A helical binder on lysozyme, one swap at a time

One arginine stands out on this patch of lysozyme. Around it the surface is mostly alanine, leucine, isoleucine, valine and proline, so a positive charge here is a landmark that a binder can answer with a negative one. Lysozymes are enzymes that cut the cell walls of bacteria. The protein chain used here as the target reads: MARVSPRVIAAALAIAVPLTLHFEGTRTTAYADPVGIPTACTGHTGKDVRVGRVYSPAECTTLLNADSAEAMGAVLDLTTGPINANELAALTDFTFNVGRGNLASSTLLKKFNAGDHAGACKELLRWVYAKGVKLRGLELRRQAEYEVCIK

That arginine is R7. It sits near the start of a target helix that runs on through I9, A10, L13, A14 and V17 toward L21. A second stretch, from T61 to L76, lies alongside and adds L64, N65, S68, A69 and M72. Just before R7, a short loop (A2 to S5) offers exposed backbone.

The binder is a small helical protein of 69 residues. It starts as: REPLSDAYERDQAALPAEAGDQRRLIRVIVALEQRYRDEYGPSAAVRFIIALGDYLDSPEYRRRAREAR

Co-folded model of the target and the binder:
Amino acid sequence: MARVSPRVIAAALAIAVPLTLHFEGTRTTAYADPVGIPTACTGHTGKDVRVGRVYSPAECTTLLNADSAEAMGAVLDLTTGPINANELAALTDFTFNVGRGNLASSTLLKKFNAGDHAGACKELLRWVYAKGVKLRGLELRRQAEYEVCIK
Amino acid sequence: REPLSDAYERDQAALPAEAGDQRRLIRVIVALEQRYRDEYGPSAAVRFIIALGDYLDSPEYRRRAREAR
């Protein structure tokens, strides 16, 4: 049924939502990210996003709600064993940014599910490329996620 | 502007009675975090989302959820 208590979910979101907002920012007009991916609101991507499309603040809130729920849901679906609010928050921001598929196939997930939580947290630091390009923004984001993860 | 304590009591009362759907719960909490941040600032948002999590894990909420079924 529930993988974690509502208290853990709330505590994790109190950390993860500000973290995601910080690194994604929020823009109501869709734009191309550094590697050309159409992006809107708070890091929202997908087939319906077209550069120049305008979103209301309410639409941006709806997208963030759905995207955060999808990201945290993926972490809870794919991880096994105990997870604390800090780990859940860090992995939620990570999964928000890189997607469920990348988490599912990651060495990070393998280490986490083998009980090596510290090693899993360190794996975050490797995820600094987008379309083959190392991005300073990703390095900063992974470091922030790592520091949350090991608390 | 609505007093923060009244907003919290209203939002607490409006929480879904069914806590089994984690995705719905996550969406509700994220929406409240954003609204509290916008209306009362980031420190208030953190405090009230933590308090909300404590309430959702409380015997009071669990009784409420059972009775609503």
């Amino acid at each position: 049924m529930a993988r974690v208590s509502p208290r853990v979910i709330a505590a994790a979101l109190a950390i993860a939502v500000p973290l995601t907002l910080h690194f994604e920012g929020t823009r109501t007009t869709a734009y191309a990210d550094p590697v050309g991916i159409p992006t809107a609101c708070t890091g929202h991507t997908g087939k319906d996003v077209r550069v120049g499309r305008v979103y209301s603040p309410a639409e941006c809130t709806t997208l963030l709600n759905a995207d955060s729920a999808e990201a945290m849901g993926a972490v809870l679906d794919l991880t096994t064993g105990p997870i604390n609010a800090n780990e859940l928050a860090a992995l939620t921001d990570f999964t928000f940014n890189v997607g469920r598929g990348n988490l599912a196939s990651s060495t990070l997930l393998k280490k986490f599910n083998a009980g090596d939580h510290a090693g899993a947290c360190k794996e975050l630091l490797r995820w600094v490329y987008a379309k083959g390009v190392k991005l300073r923004g990703l390095e900063l984001r992974r470091q922030a996620e790592y520091e949350v993860c090991i608390k | 502007r609505e007093p923060l304590s009244d907003a919290y009591e209203r939002d607490q009362a409006a929480l879904p009675a069914e806590a089994g759907d984690q995705r719905r719960l996550i969406r509700v909490i994220v929406a409240l975090e954003q609204r509290y941040r916008d209306e009362y600032g980031p420190s208030a948002a953190v405090r009230f989302i933590i308090a909300l999590g404590d309430y959702l894990d409380s015997p009071e909420y669990r009784r409420r959820a059972r009775e609503a079924r």

Two of its helices face the target. Helix 2 carries Q22, L25, I26, I29, V30, E33, Q34 and R37 across the greasy surface. Helix 3 brings I49, I50 and L56, and also D54 and D57, which both form salt bridges with R7 in the starting model.

Structures and outcomes alike are computed: every result below is a forecast of how binding changes, and nothing has been measured. Each round changes the parent sequence, meaning the best design so far, and a swap stays only if the prediction improves.

Q: The first swap is I26→W, in the middle of helix 2. In the parent sequence, I26 nestles against the target's L13, A69 and M72. Tryptophan is also largely apolar, but much bigger and flat. What happens when it takes this place?

A: The swap is predicted to weaken binding, by a wide margin, and the parent sequence stays as it is. The model no longer places the binder with any certainty, so there are no new contacts to trust. A likely reason is size: a space that holds isoleucine may not hold a double ring.

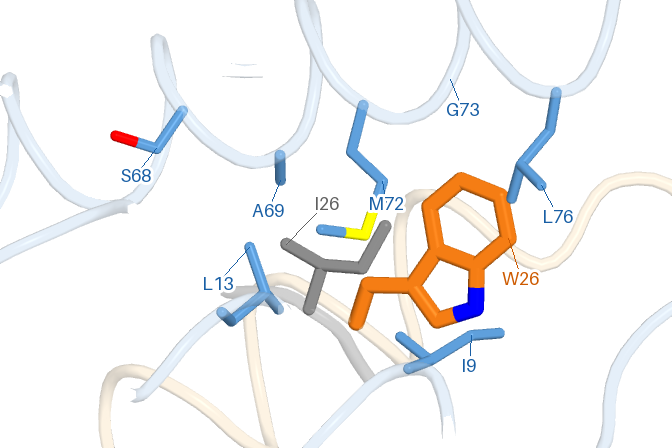
Close-up of I26→W, with the old side chain in gray, the new one in orange and target residues I9, L13, S68, A69, M72, G73 and L76 in blue. Here and below, any dashes link polar atoms that lie close in one sampled model; only those that persist from model to model count as bonds in the text.

Q: One helical turn along, the swap is I29→L. I29 rests on A10 and L13 of the target. Leucine has the same number of atoms and the same greasy character, but branches at a different point. Can so small a change matter?

A: It outperforms the parent in silico, and by a large step, so L29 joins the parent sequence. L29 still rests on A10 and L13, while I49 on helix 3 loses its contact with A14. The contact list does not explain a gain of this size; perhaps leucine's shape simply fills the space better.

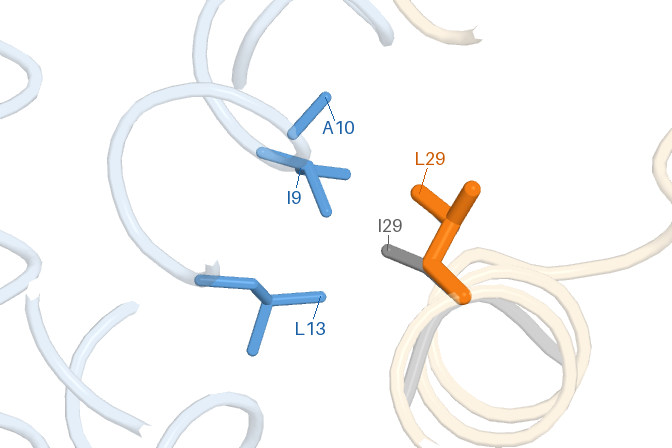
Close-up of I29→L beside target residues I9, A10 and L13.

Q: Farther down helix 2, the swap is Q34→L. Q34 lies against the target's L64, its polar end in greasy company. Leucine is similar in reach but has no polar group. Does the interface miss the amide?

A: No. Binding is predicted to strengthen, and L34 is carried forward. L34 touches both T61 and L64, although R37 gives up its contact with P18. The probable reason is polarity: an apolar side chain suits a leucine neighbor better than an amide does.

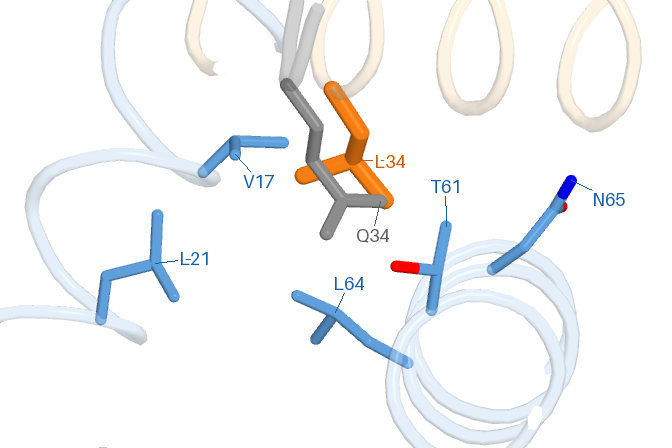
Close-up of Q34→L beside target residues V17, L21, T61, L64 and N65.

Q: Now to the arginine. The swap is D57→E on helix 3. In the current parent sequence, D57 hydrogen-bonds to S5 and lies against R7. Glutamate keeps the negative charge and is one carbon longer. Is extra reach worth having?

A: The prediction hardly moves, so D57 remains. E57 keeps the hydrogen bond to S5, touches P6 as well as R7, and adds both a salt bridge to R7 and a hydrogen bond to its backbone. More contacts, then, but no predicted gain. Perhaps this is because the charge facing R7 is the same in both versions.

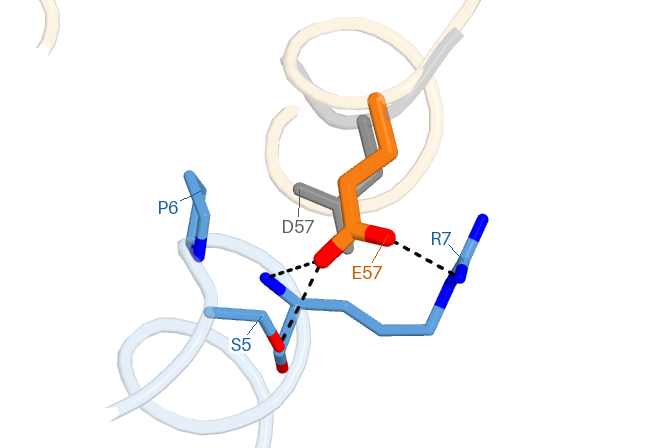
Close-up of D57→E beside target residues S5, P6 and R7.

Q: This round pairs two swaps, L29→Y/G53→A. L29 rests on A10 and L13. G53, on helix 3, only grazes P6, R7 and A10. Tyrosine brings a ring and a hydroxyl group; alanine adds a single methyl. How does the pair fare?

A: It underperforms in silico by a wide margin, and neither swap is kept. Y29 still reaches A10 and L13, A53 now rests on R7, and I49 regains A14 while I50 loses it. Tyrosine's bulk is one suspect, but with two changes made together the blame can't be assigned here.

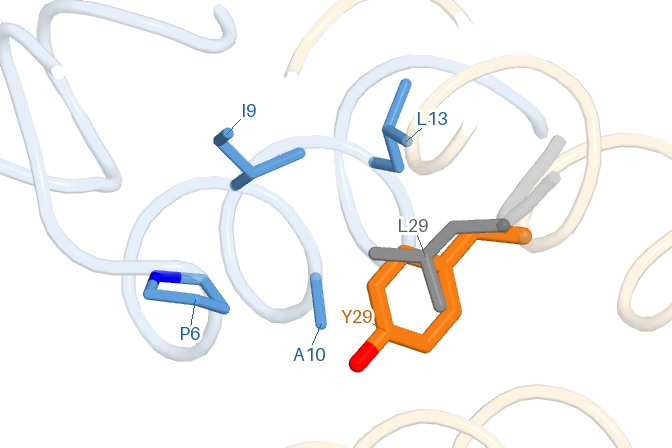
Close-up of L29→Y beside target residues P6, I9, A10 and L13.

Q: The next swap is V30→S on helix 2. V30 touches L13, N65 and S68, a mixed set of one greasy and two polar neighbors. Serine is smaller and polar. Which side of that neighborhood wins?

A: Neither, it seems: the predicted binding is about level with the parent's, and V30 stays. S30 keeps L13 and forms a hydrogen bond to N65, while L29 loses its own contact with L13. A fair inference is that the new polar contact makes up for the apolar surface given away.

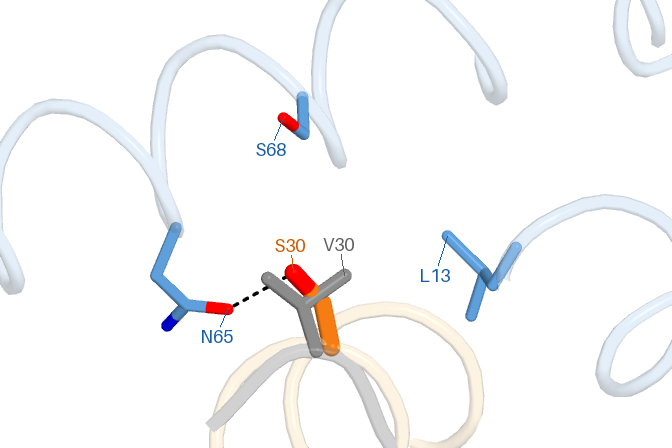
Close-up of V30→S beside target residues L13, N65 and S68.

Q: The swap is E33→P, well inside helix 2. E33 lies along the target's V17. Proline is compact and apolar, which might seem to suit valine, but its ring also restricts the backbone. Which property counts for more?

A: The computed result is a severe loss, and E33 is retained. The model cannot settle on a position for the binder, so no new contacts can be read. The backbone is the likely cause, since proline tends to break or kink a helix when placed inside one.

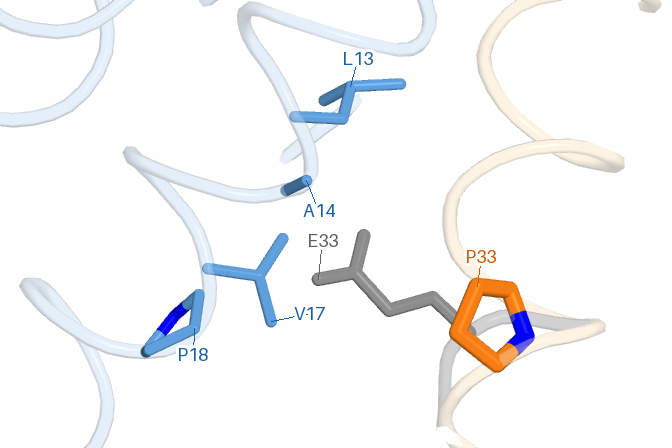
Close-up of E33→P beside target residues L13, A14, V17 and P18.

Q: On helix 3, the swap is I49→F. I49 touches A10, one of several alanines that line this part of the target. Phenylalanine is apolar too, but larger and aromatic. Does a bigger greasy group grip better?

A: Far from it: the swap is predicted to weaken binding greatly, and the parent sequence is unchanged. F49 touches both A10 and A14, while neighboring I50 loses A14. So an added contact comes with a much poorer prediction. Crowding is a plausible reason, because the ring needs more room than isoleucine.

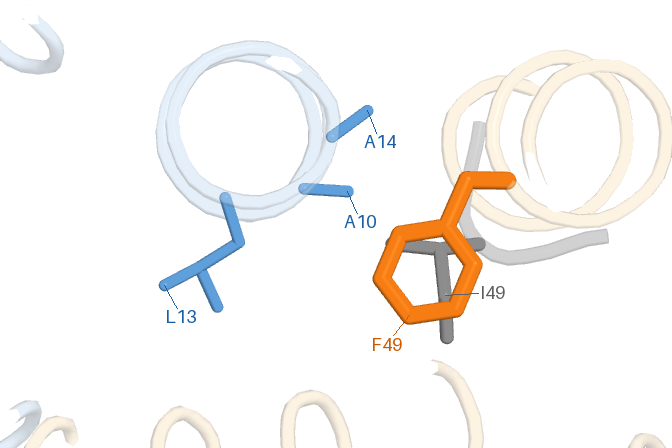
Close-up of I49→F beside target residues A10, L13 and A14.

Q: Two swaps arrive together, L25→A/I50→L. L25, on helix 2, sits against P6; I50, on helix 3, sits against A14. Alanine cuts the first side chain down, and leucine reshapes the second without changing its size. What does the pair do?

A: It outperforms the parent, and both swaps are carried forward. A25 now just brushes I9, and L50 rests on A11. Elsewhere Q22 loses I9, R23 loses its salt bridge with E70, and R27 loses A66. The tally of contacts falls while the prediction rises, so the contacts don't explain the gain, and nothing here shows which swap brings it.

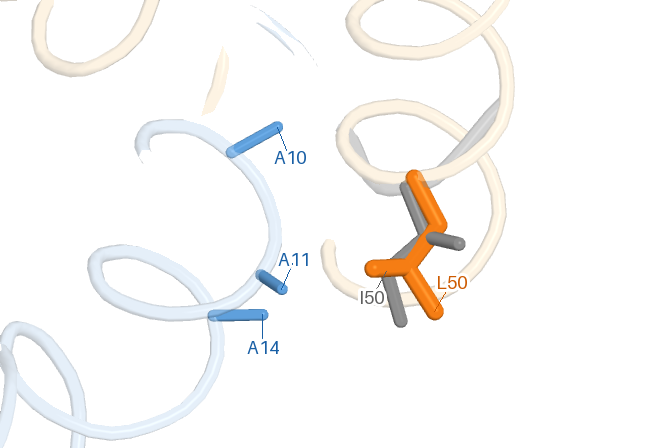
Close-up of I50→L beside target residues A10, A11 and A14.

Q: D57→E returns, now on the updated parent sequence. This time D57 lies against R7 with no hydrogen bond to S5. Does the longer acid have more to offer in the new setting?

A: Again the forecast is essentially unchanged, and D57 stays. E57 touches S5, P6 and R7, hydrogen-bonds to S5 and to the backbone of R7, and forms a salt bridge with R7. The earlier inference still fits: with the same charge near R7, added reach brings contacts but no predicted benefit.

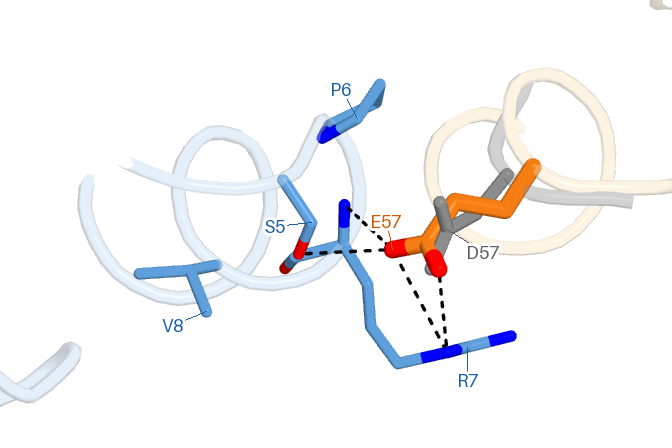
Close-up of D57→E beside target residues S5, P6, R7 and V8.

Q: L29→Y also returns, this time alone. L29 now rests on I9 and A10. With G53 left as it is, how does tyrosine do?

A: Binding is predicted to weaken sharply, and L29 holds its place. Y29 touches I9 and L13. Around it, R23 gains A69 and E70, and Q22 gains I9 but loses A2 and a hydrogen bond to the backbone of V4; V46 loses A14. Tyrosine is therefore enough by itself to do great harm in this parent. Its larger, partly polar side chain probably suits this greasy spot poorly.

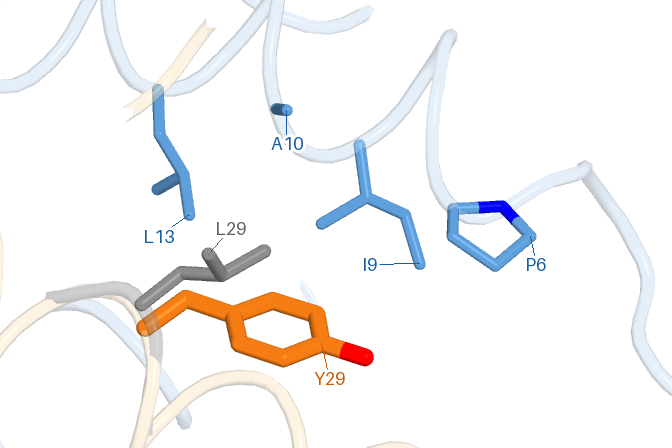
Close-up of L29→Y alone beside target residues P6, I9, A10 and L13.

Q: The pair here is Q22→P/L56→I. Q22, near the start of helix 2, touches A2, R3 and L76, and its side chain hydrogen-bonds to the backbone of R3 and V4. L56, on helix 3, sits against P6. Proline has no amide to offer; isoleucine is a near match for leucine. What follows?

A: The pair underperforms in silico, and both original residues stay. P22 only skims M1, A2, V4 and I9, while I56 keeps P6. The lost hydrogen bonds at position 22 look like the likelier cause, though this round alone can't prove it.

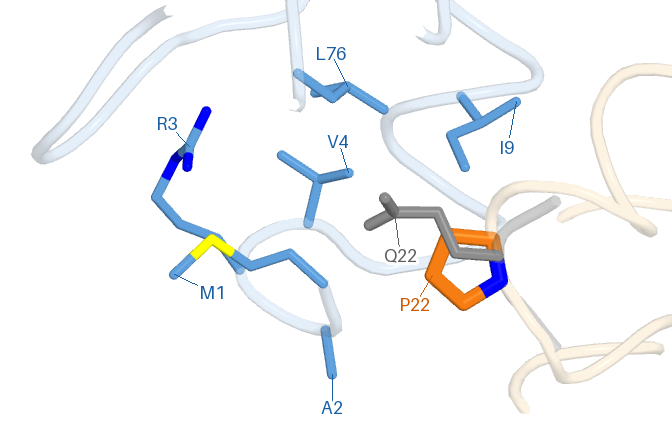
Close-up of Q22→P beside target residues M1, A2, R3, V4, I9 and L76.

Q: The swap is A31→E on helix 2. A31 sits at the margin, just grazing N65. Glutamate is longer and negatively charged. Does it find something to hold?

A: It doesn't appear to. The prediction is about the same, and A31 stays. E31 also does no more than graze N65, which fits the flat result: with so little contact before or after, little is at stake.

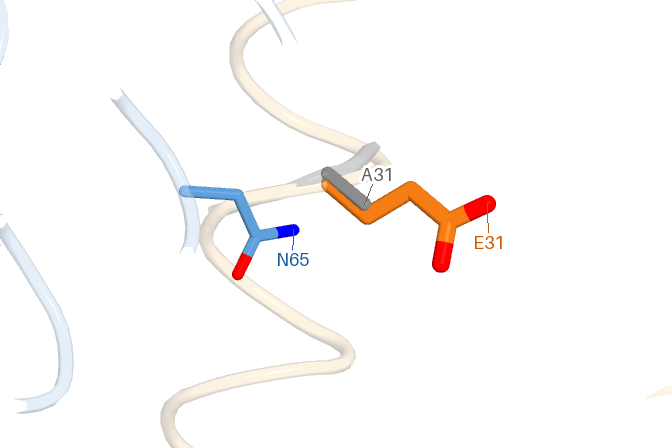
Close-up of A31→E beside target residue N65.

Q: L56→I is now tested without a partner. L56 sits against P6. Does the change in branching matter here?

A: Hardly at all: predicted binding is level with the parent's, and L56 stays. I56 also rests on P6, and the two side chains are equally greasy and equal in size. Since this swap is neutral alone, suspicion for the earlier paired loss shifts toward Q22→P.

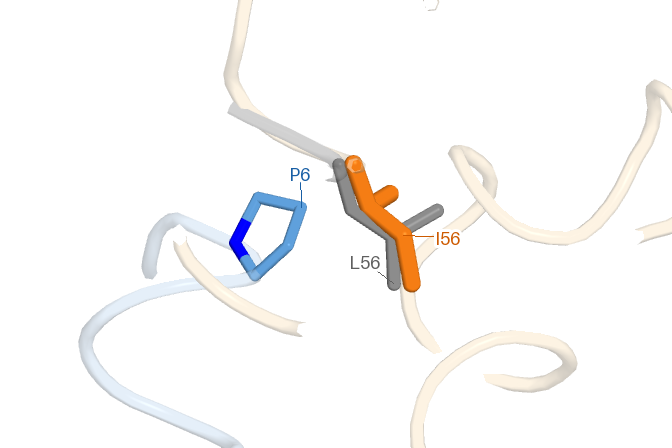
Close-up of L56→I beside target residue P6.

Q: Another pair: Q22→I/V46→N. Q22 has its contacts with A2, R3 and L76 and its hydrogen bonds to the backbone of R3 and V4. V46, on helix 3, rests on A14. One swap turns polar to greasy, the other greasy to polar. How do they net out?

A: The pair is predicted to weaken binding, and neither is kept. I22 touches A2, V4, S5, P6 and I9, a longer list but without the hydrogen bonds, and N46 barely meets A14. Both polarity changes could plausibly hurt, and their shares can't be separated.

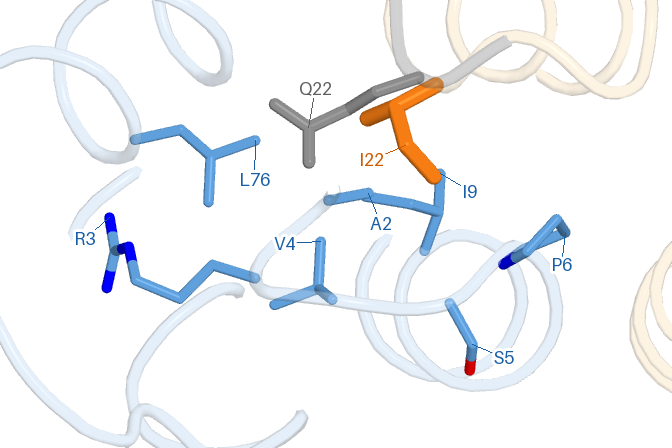
Close-up of Q22→I beside target residues A2, R3, V4, S5, P6, I9 and L76.

Q: The swap is G20→R, in the loop before helix 2. G20 comes only faintly near P6. Arginine is long and positively charged. Can it reach out from here?

A: It comes no closer to P6 than glycine does, and the design underperforms the parent, so G20 stays. L50 gains A14 and D57 gains a hydrogen bond to the backbone of R7, so the contacts don't account for the loss. Possibly the loop relies on glycine's unusual flexibility.

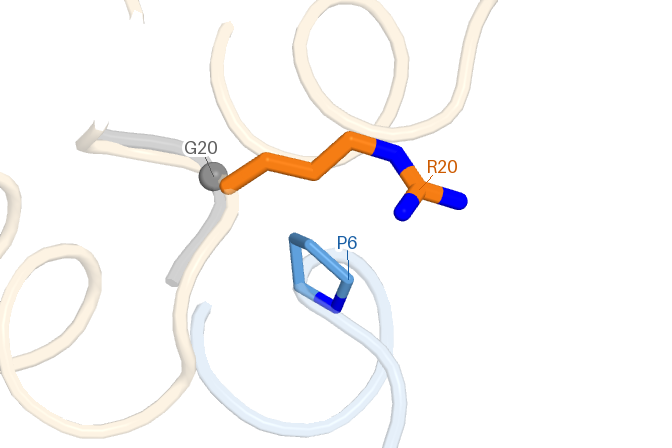
Close-up of G20→R beside target residue P6.

Q: The swap is R47→E on helix 3. R47 has no lasting contact with the target. The charge flips from positive to negative. Does the interface notice?

A: Apparently not: the forecast stays level, and R47 remains. E47 has no lasting contact either, and that distance from the target is the simplest explanation.

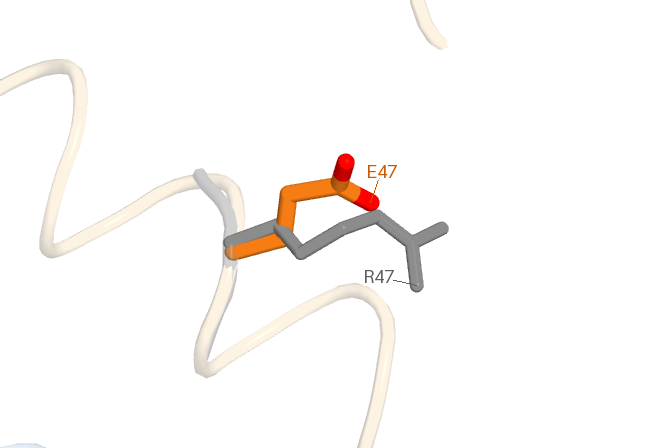
Close-up of R47→E, with no target residue near enough to be drawn.

The best design overall is thus the parent sequence left standing, with four swaps from the start: L25→A, I29→L, Q34→L and I50→L. It is predicted to bind far better than the starting design, and the model places it with confidence. Its sequence is: REPLSDAYERDQAALPAEAGDQRRAIRVLVALELRYRDEYGPSAAVRFILALGDYLDSPEYRRRAREAR

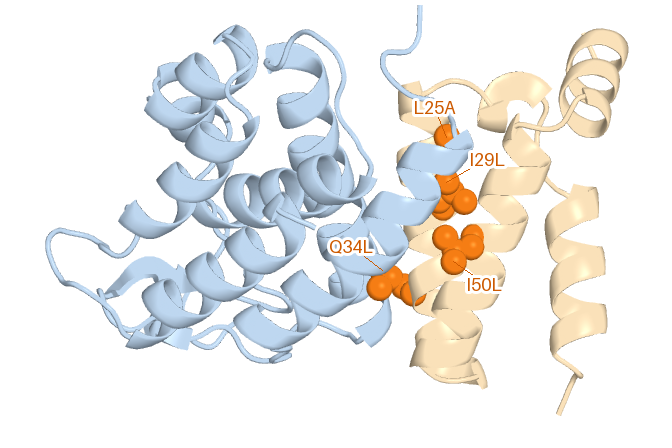
The whole final complex, with the target in pale blue, the binder in pale orange and the side chains that differ from the start shown as orange spheres.

What does this target want from a binder? Above all, the predictions favor greasy side chains of moderate size along the two helices. Position 29, over I9 and A10, carries the clearest lesson: leucine is strongly favored over isoleucine, and tyrosine is strongly disfavored. Position 34 favors leucine beside T61 and L64. Positions 26 and 49 favor isoleucine, and the large aromatics tested there, tryptophan and phenylalanine, are predicted to be costly.

Some positions are more forgiving. Valine and serine come out level at 30, where the target offers both L13 and the polar N65 and S68. Leucine and isoleucine are equals at 56, against P6. Alanine at 25 and leucine at 50 are favored as a pair, with their separate worth unknown.

Polar groups have their place at the edge. R7 is met by acids at 54 and 57, and at 57 aspartate serves as well as glutamate. At 22, the predictions favor glutamine, which hydrogen-bonds to the backbone of R3 and V4; both replacements came in losing pairs, so that preference is likely rather than settled.

As for what to avoid, the predictions speak against proline inside helix 2 at position 33, and against arginine in place of the loop glycine at 20. They also caution against counting contacts: F49 and E57 both gain some, yet one is predicted to be much worse and the other no better.